Scientist: What is the target, and where does the binder sit?

Colleague: It is a PadR family transcriptional regulator, possibly a single domain of it. The site is a largely helical surface bordered by strands and loops. Every structure and effect here comes from computation, and none from experiment.

Scientist: The target sequence is MKRDDRKTIRGKGWKRTTSIALDKYTAISSAILEVLTTEPMSFSDVVRGVKRRVKSFSGSIAWYTITCLRELESQKKIIRHKTKPVGYTKKNS

The starting minibinder is QNKLRRWLREFLWFAVEAGFSKKDAKAAGKILMTEAKAMLAKGEDDMPKMEGAEEVEESEEERELLQVEEELMKEMLQ

Folding the sequences together gives this model.
């Protein structure tokens, strides 16, 4: 199947949804999972790590990252921590 | 400028719905605005698409986010 399919993402309390190109979802979500460890990372640290991994990305990495983080959290592949600032960890050991 | 403000407004709502505090949302919004300004200079507009009909709701949270939006517009466009 071609890579022009889209991924639909819902926020926790959202009344609307967000869609992004499937290839962008795959690239960003894979980069997130490579960047995260068991030590909490801030959102800006995650964005920085993703930028280093997706060199030729078109679009706002910050916006695609927050979208993909939300989806990965809903799939229980990552954990969002209510730290100051907010932190993220990979779920698996 | 109008497109930038629209992106920022949508992004801040997105961040809060994703569980960000106002401080975390503002910090993330600064990153977004830096990227968006560079994208607009190149004529790019590739951002996630919001879908669905939405009812506008007045709330203290909405008012607080509009304040964050205005602060960032002043800080990042001056």
């Amino acid at each position: 199947m071609k890579r022009d399919d889209r991924k639909t993402i819902r926020g926790k309390g959202w009344k609307r949804t967000t869609s992004i190109a499937l290839d962008k979802y795959t690239a960003i979500s894979s980069a997130i999972l490579e960047v995260l460890t068991t030590e909490p990372m801030s959102f800006s640290d995650v964005v920085r790590g993703v930028k280093r991994r997706v060199k030729s990305f078109s679009g706002s990495i910050a916006w695609y990252t927050i979208t993909c983080l939300r989806e990965l959290e809903s799939q229980k592949k990552i954990i969002r921590h209510k730290t100051k600032p907010v932190g993220y960890t990979k779920k698996n050991s | 400028q109008n497109k930038l403000r629209r992106w920022l407004r949508e992004f801040l709502w997105f961040a809060v719905e994703a569980g960000f505090s106002k401080k975390d949302a503002k910090a993330a919004g600064k990153i977004l605005m830096t990227e968006a300004k560079a994208m607009l200079a190149k004529g790019e507009d590739d951002m996630p698409k919001m879908e669905g009909a939405e009812e506008v709701e007045e709330s203290e949270e909405e008012r607080e986010l509009l304040q964050v939006e205005e602060e960032l517009m002043k800080e990042m466009l001056q």

How do they meet?

Colleague: The binder's first two helices lie against the target's Phe43, Trp63 and Ile66. A binder loop passes the target's Ser60 and Tyr64, then leads into a strand that pairs with the target's Thr17 and Ser19. Each variant is compared with the best design so far, the incumbent.

Scientist: What does Ala28Gln do in the binder's second helix?

Colleague: It ranks far lower. Ala28 rests against the target's Phe43; glutamine keeps that contact and adds a hydrogen bond to Ser44. But the binder's Phe20 loses Ile66 and its Gly19 loses a backbone hydrogen bond to Arg80, although Glu17 gains contacts. The longer side chain may disturb a close fit.

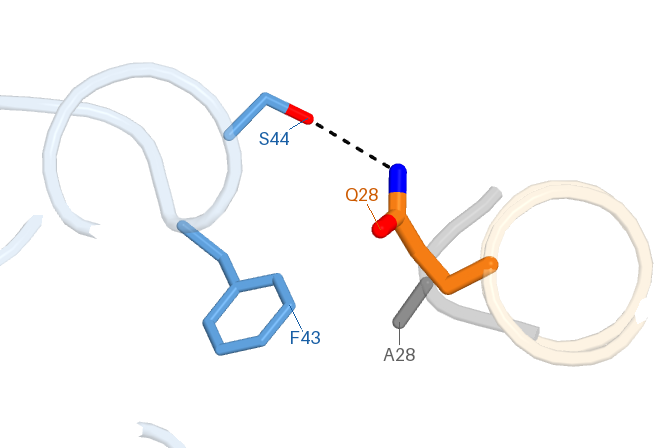
Ala28Gln beside the target's Phe43 and Ser44, with the old side chain gray, the new one orange and target residues blue. In every panel, a dashed line is a polar contact in that particular model; some don't hold up in repeat predictions, and the text doesn't count them.

Scientist: And Phe11Leu, in the first helix?

Colleague: The calculation strongly disfavors it. Phenylalanine touches both Trp63 and Ile66 on the target, while leucine reaches only Trp63. The broad ring probably fills this hydrophobic patch more completely.

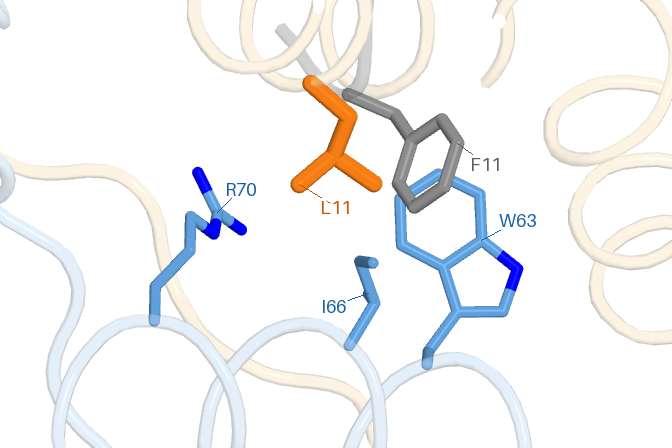
Phe11Leu with the target's Trp63, Ile66 and Arg70, the old binder overlaid on the new pose.

Scientist: What about Ala15Glu with Pro48Val?

Colleague: That is a much poorer predicted binder. No reliable placement emerges, so the new contacts are unknown. Ala15, in the first helix, grazes the target's Ile66, and the loop residue Pro48 nestles among Ile20, Trp63 and Tyr64. A charge near hydrophobic surface or the loss of proline's rigidity could be responsible.

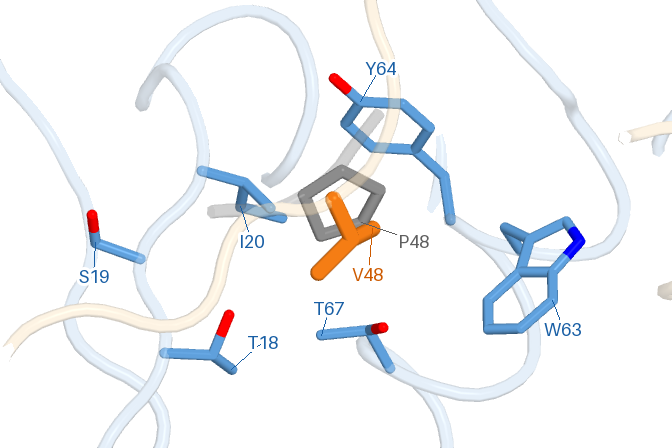
Pro48Val near the target's Thr18, Ser19, Ile20, Trp63, Tyr64 and Thr67.

Scientist: How does Met50Arg fare in the binder's strand?

Colleague: It ranks about level, so the incumbent stays. Both side chains lie along the target's Arg16. Arginine brings like charges together, but its long stem may stand in for methionine.

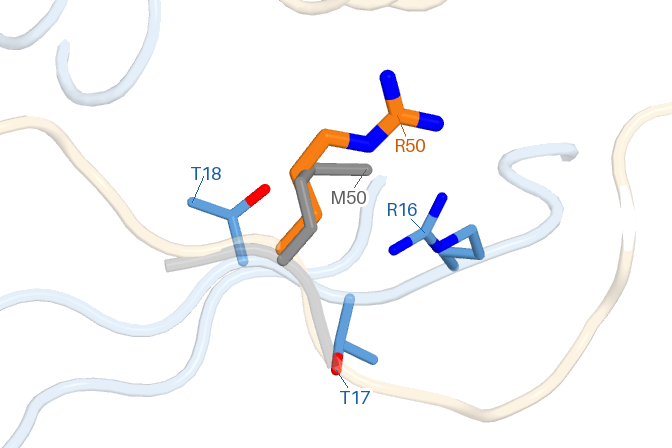
Met50Arg beside the target's Arg16, Thr17 and Thr18.

Scientist: Suppose Phe11Met comes with Met39Leu.

Colleague: The pair is predicted to weaken binding. Leu39, in the second helix, keeps methionine's contacts with the target's Gly59 and Ser60. Met11 holds Trp63 but loses Ile66, as leucine does, making it the likelier cause. The binder's Asp46 also loses its hydrogen bond to Ser58.

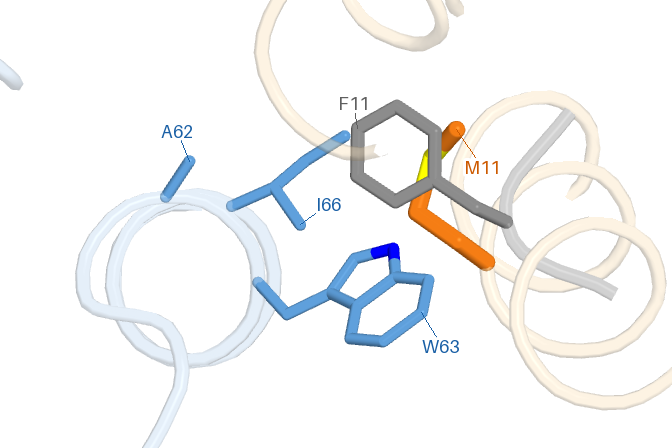
Phe11Met with the target's Ala62, Trp63 and Ile66.

Scientist: And Phe11Met with Glu10Tyr?

Colleague: This variant ranks lower. Glu10, in the first helix, touches the target's Trp63; tyrosine does too, while reaching Thr18 and hydrogen-bonding to Thr67. Met11 again misses Ile66, and the binder's Phe20 leaves Phe43. Those losses may outweigh the gains, though tyrosine's own effect is not isolated.

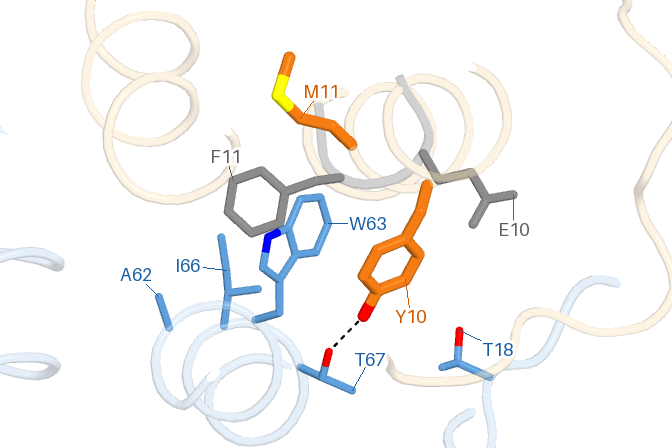
Glu10Tyr and Phe11Met among the target's Thr18, Ala62, Trp63, Ile66 and Thr67.

Scientist: What happens with Gly19Thr and Met50Phe?

Colleague: Together they are predicted to impair binding. In the loop after the first helix, Gly19 makes a backbone hydrogen bond to the target's Arg80, which threonine only brushes. Phe50 contacts Thr18 instead of Arg16. Glycine may allow a turn that threonine resists, but either swap could contribute.

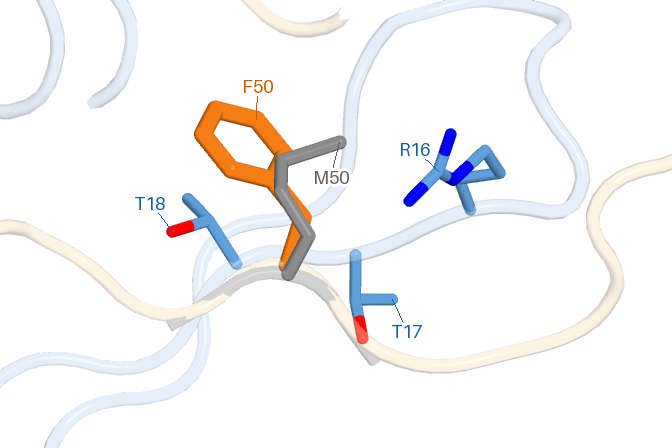
Met50Phe beside the target's Arg16, Thr17 and Thr18.

Scientist: What does Phe14Asn do in the first helix?

Colleague: The calculation is essentially indifferent, and the incumbent stands. The ring's contacts with the target's Thr18, Ile66 and Thr67 give way to hydrogen bonds with Thr67 and Arg70. This partly polar patch seems to accept either chemistry.

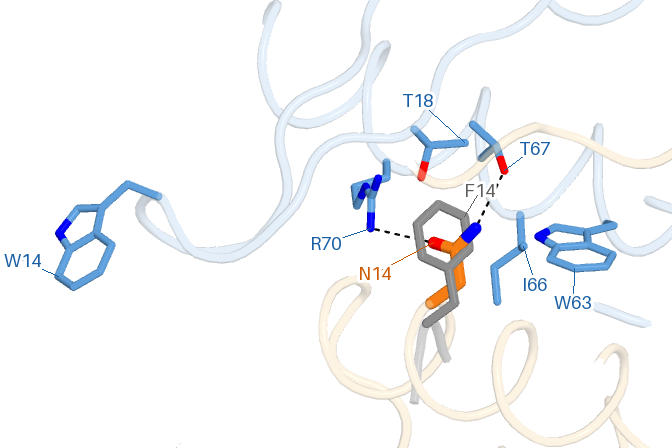
Phe14Asn among the target's Trp14, Thr18, Trp63, Ile66, Thr67 and Arg70.

Scientist: And Met47Val, in the loop before the strand?

Colleague: Its rank hardly moves, so it is not kept. Methionine touches the target's Ser60 and Trp63, valine only Trp63. The binder's Asp46 trades its hydrogen bond to Ser58 for a backbone one with Ser60, perhaps evening things out.

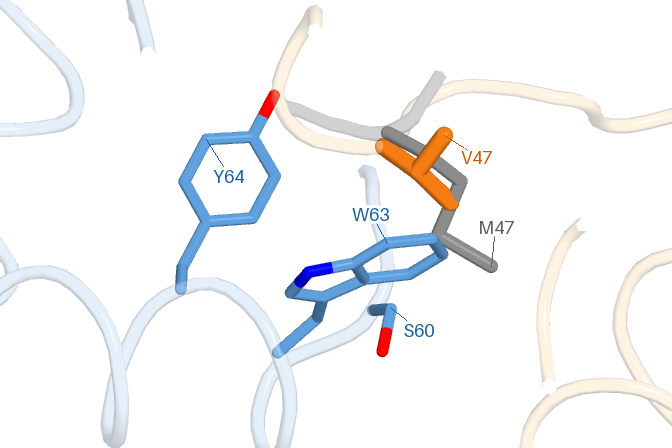
Met47Val near the target's Ser60, Trp63 and Tyr64.

Scientist: What about Phe14Ala?

Colleague: It is favored by the calculation and becomes the incumbent. Alanine gives up the ring's contacts and only skims the target's Trp63 and Ile66, while the binder's Glu17 gains Gly11. The contacts do not readily explain the gain. A side chain smaller than phenylalanine or asparagine may let the helix settle, and alanine suits helices well.

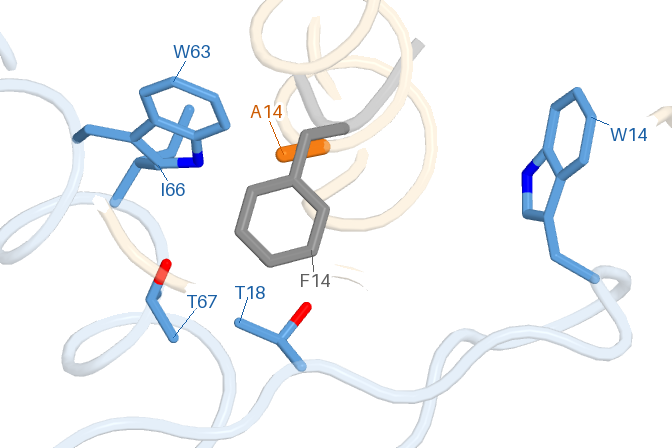
Phe14Ala among the target's Trp14, Thr18, Trp63, Ile66 and Thr67.

Scientist: With Ala14 in place, how do Ala28Glu and Glu35Val fare?

Colleague: They are predicted to impair binding severely. The complex has no dependable arrangement. In the incumbent's second helix, Glu35 forms a salt bridge with the target's Lys51 and hydrogen bonds to Ser60 and the backbone of Ile61 and Ala62, which valine's side chain cannot do. Glu28 would also put bulk and charge beside Phe43, so the blame cannot be divided.

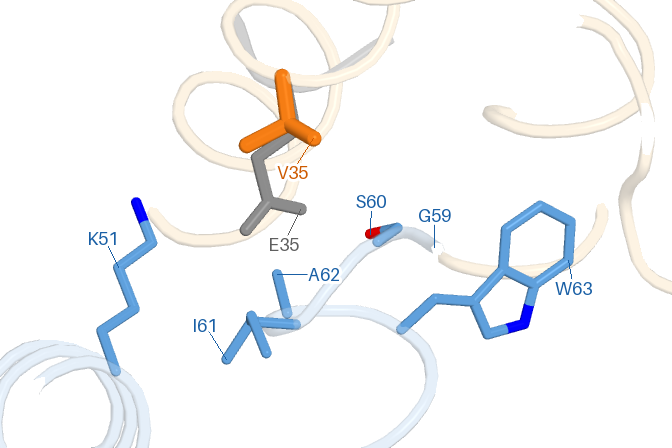
Glu35Val with the target's Lys51 and Gly59 through Trp63, the variant overlaid on the earlier design's pose.

Scientist: What about Asp24Glu, in that same helix?

Colleague: Predicted binding is about unchanged, and Asp24 stays. Both acids hydrogen-bond to the backbone of the target's Val86 and touch Pro85, though glutamate no longer rests against Val86. Keeping the hydrogen bond may be what counts.

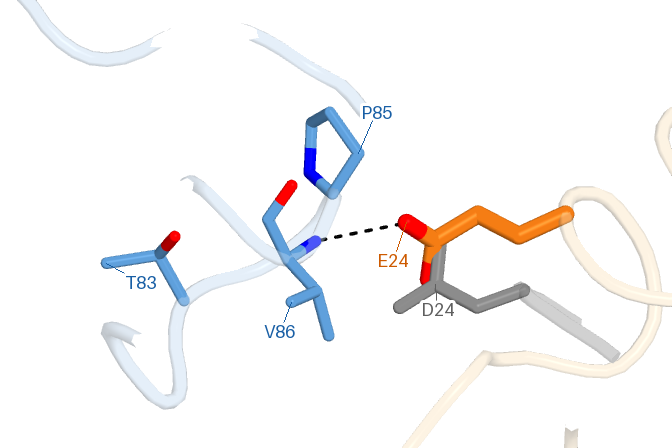
Asp24Glu beside the target's Thr83, Pro85 and Val86.

Scientist: And Trp13Arg, in the first helix?

Colleague: It ranks much the same and is not adopted. Trp13 has no consistent target contact in the incumbent, so there seems little to lose. Arginine sits near the target's positive Arg16 at no evident cost.

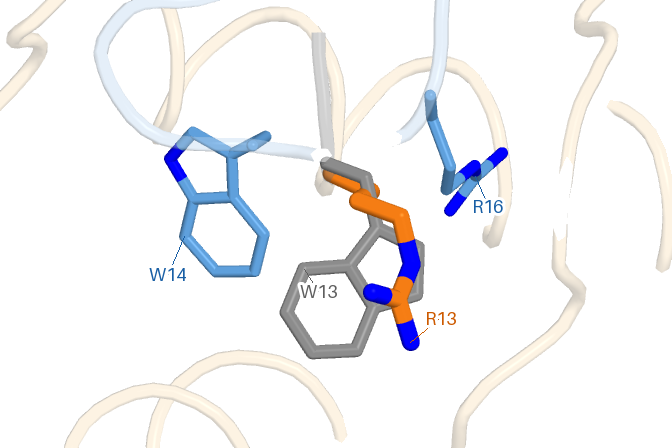
Trp13Arg near the target's Trp14 and Arg16.

Scientist: What comes of Pro48Thr with Glu51Leu?

Colleague: This is a far poorer predicted binder. The pose shifts, and neither new residue keeps a stable hold. Gone are proline's contacts with the target's Ile20, Trp63 and Tyr64, and Glu51's backbone pairing with Thr17. Proline may shape the loop so the strand can pair, but neither swap is tested alone.

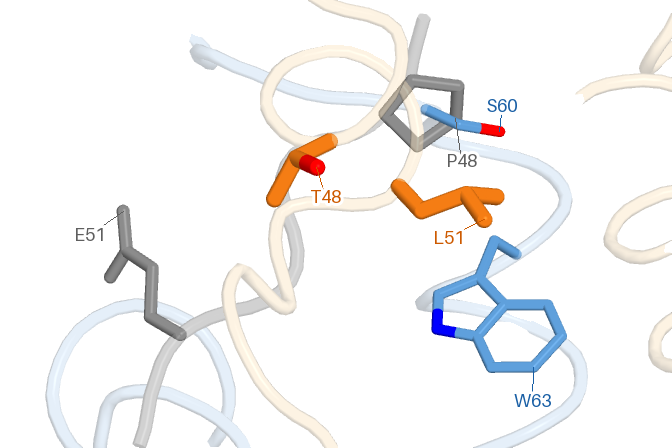
Pro48Thr and Glu51Leu with the target's Ser60 and Trp63, the old binder overlaid on the new pose.

Scientist: How about Glu10Asn with Leu32Phe?

Colleague: The variant ranks higher, and both swaps enter the incumbent. Asn10 touches the target's Trp63 as glutamate does. In the second helix, Leu32 contacts only Trp63, whereas phenylalanine also covers Ser60. The binder's Phe11 gains Ala62 and Asp46 gains a backbone bond with Ser60, though Trp7 leaves Trp63. The larger ring plausibly fills this space better, but the credit belongs to the pair.

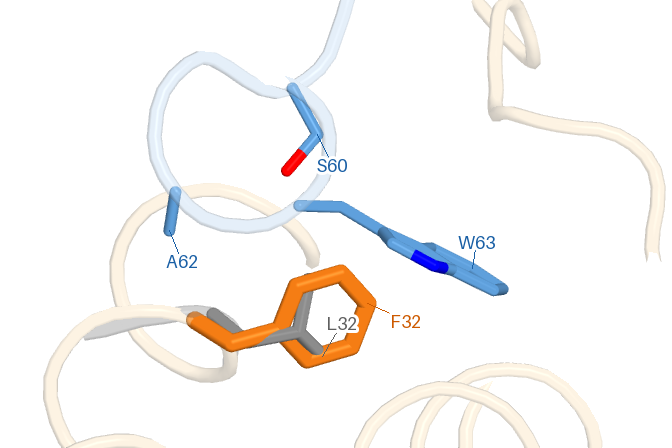
Leu32Phe with the target's Ser60, Ala62 and Trp63.

Scientist: And Asp24Glu with Phe32Leu?

Colleague: The calculation disfavors it, leaving the incumbent in place. Leu32 loses the target's Ser60, while Glu24 keeps the bond to Val86's backbone but leans on Pro85 instead. Since Asp24Glu alone is neutral in the earlier background, losing the ring is the likelier cause.

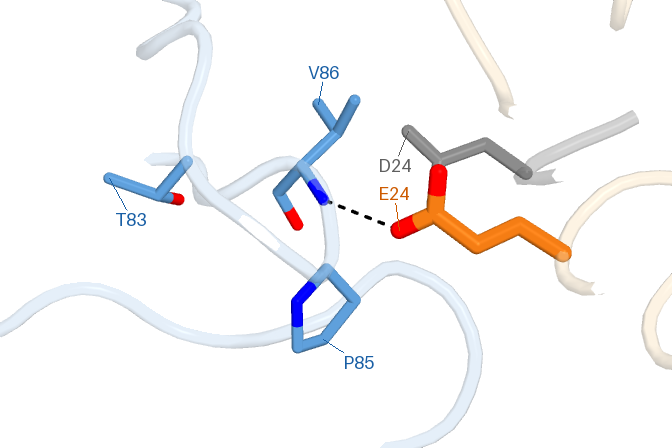
Asp24Glu shown with the target's Thr83, Pro85 and Val86.

Scientist: Which design is best overall?

Colleague: The one carrying Glu10Asn, Phe14Ala and Leu32Phe. It ranks far above the start, and its interface is predicted with confidence. Its sequence is QNKLRRWLRNFLWAAVEAGFSKKDAKAAGKIFMTEAKAMLAKGEDDMPKMEGAEEVEESEEERELLQVEEELMKEMLQ

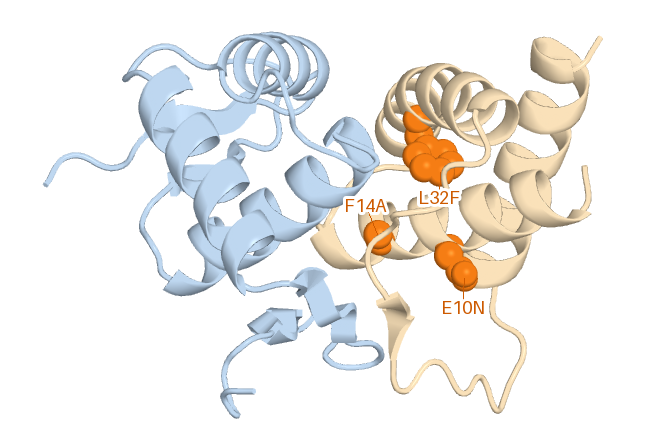
The whole final complex, with the target pale blue, the binder pale orange and side chains that differ from the start as orange spheres.

Scientist: So what does this target want from a binder?

Colleague: The predictions favor hydrophobic cover around the target's Trp63, Ile66 and Phe43. On the binder, that means phenylalanine at 11 and probably 32, supported by Phe20 and Ile31, with small alanines at 14 and 28. The best design also keeps Pro48 against Trp63 and Tyr64, Gly19 by Arg80, Glu35 and Asp46 hydrogen-bonding around Ser60, an acid at 24 for Val86's backbone, and the strand paired with Thr17 and Ser19. The evidence for Gly19, Glu35 and Pro48 comes only from paired swaps, and Asp46 is untested.

Binder positions 13, 47 and 50 tolerate the single swaps tried. The predictions argue against aliphatic replacements for Phe11, long side chains at 28, and combinations that remove Pro48 or Glu35. An added hydrogen bond appears to be worth little if it disturbs the surrounding fit.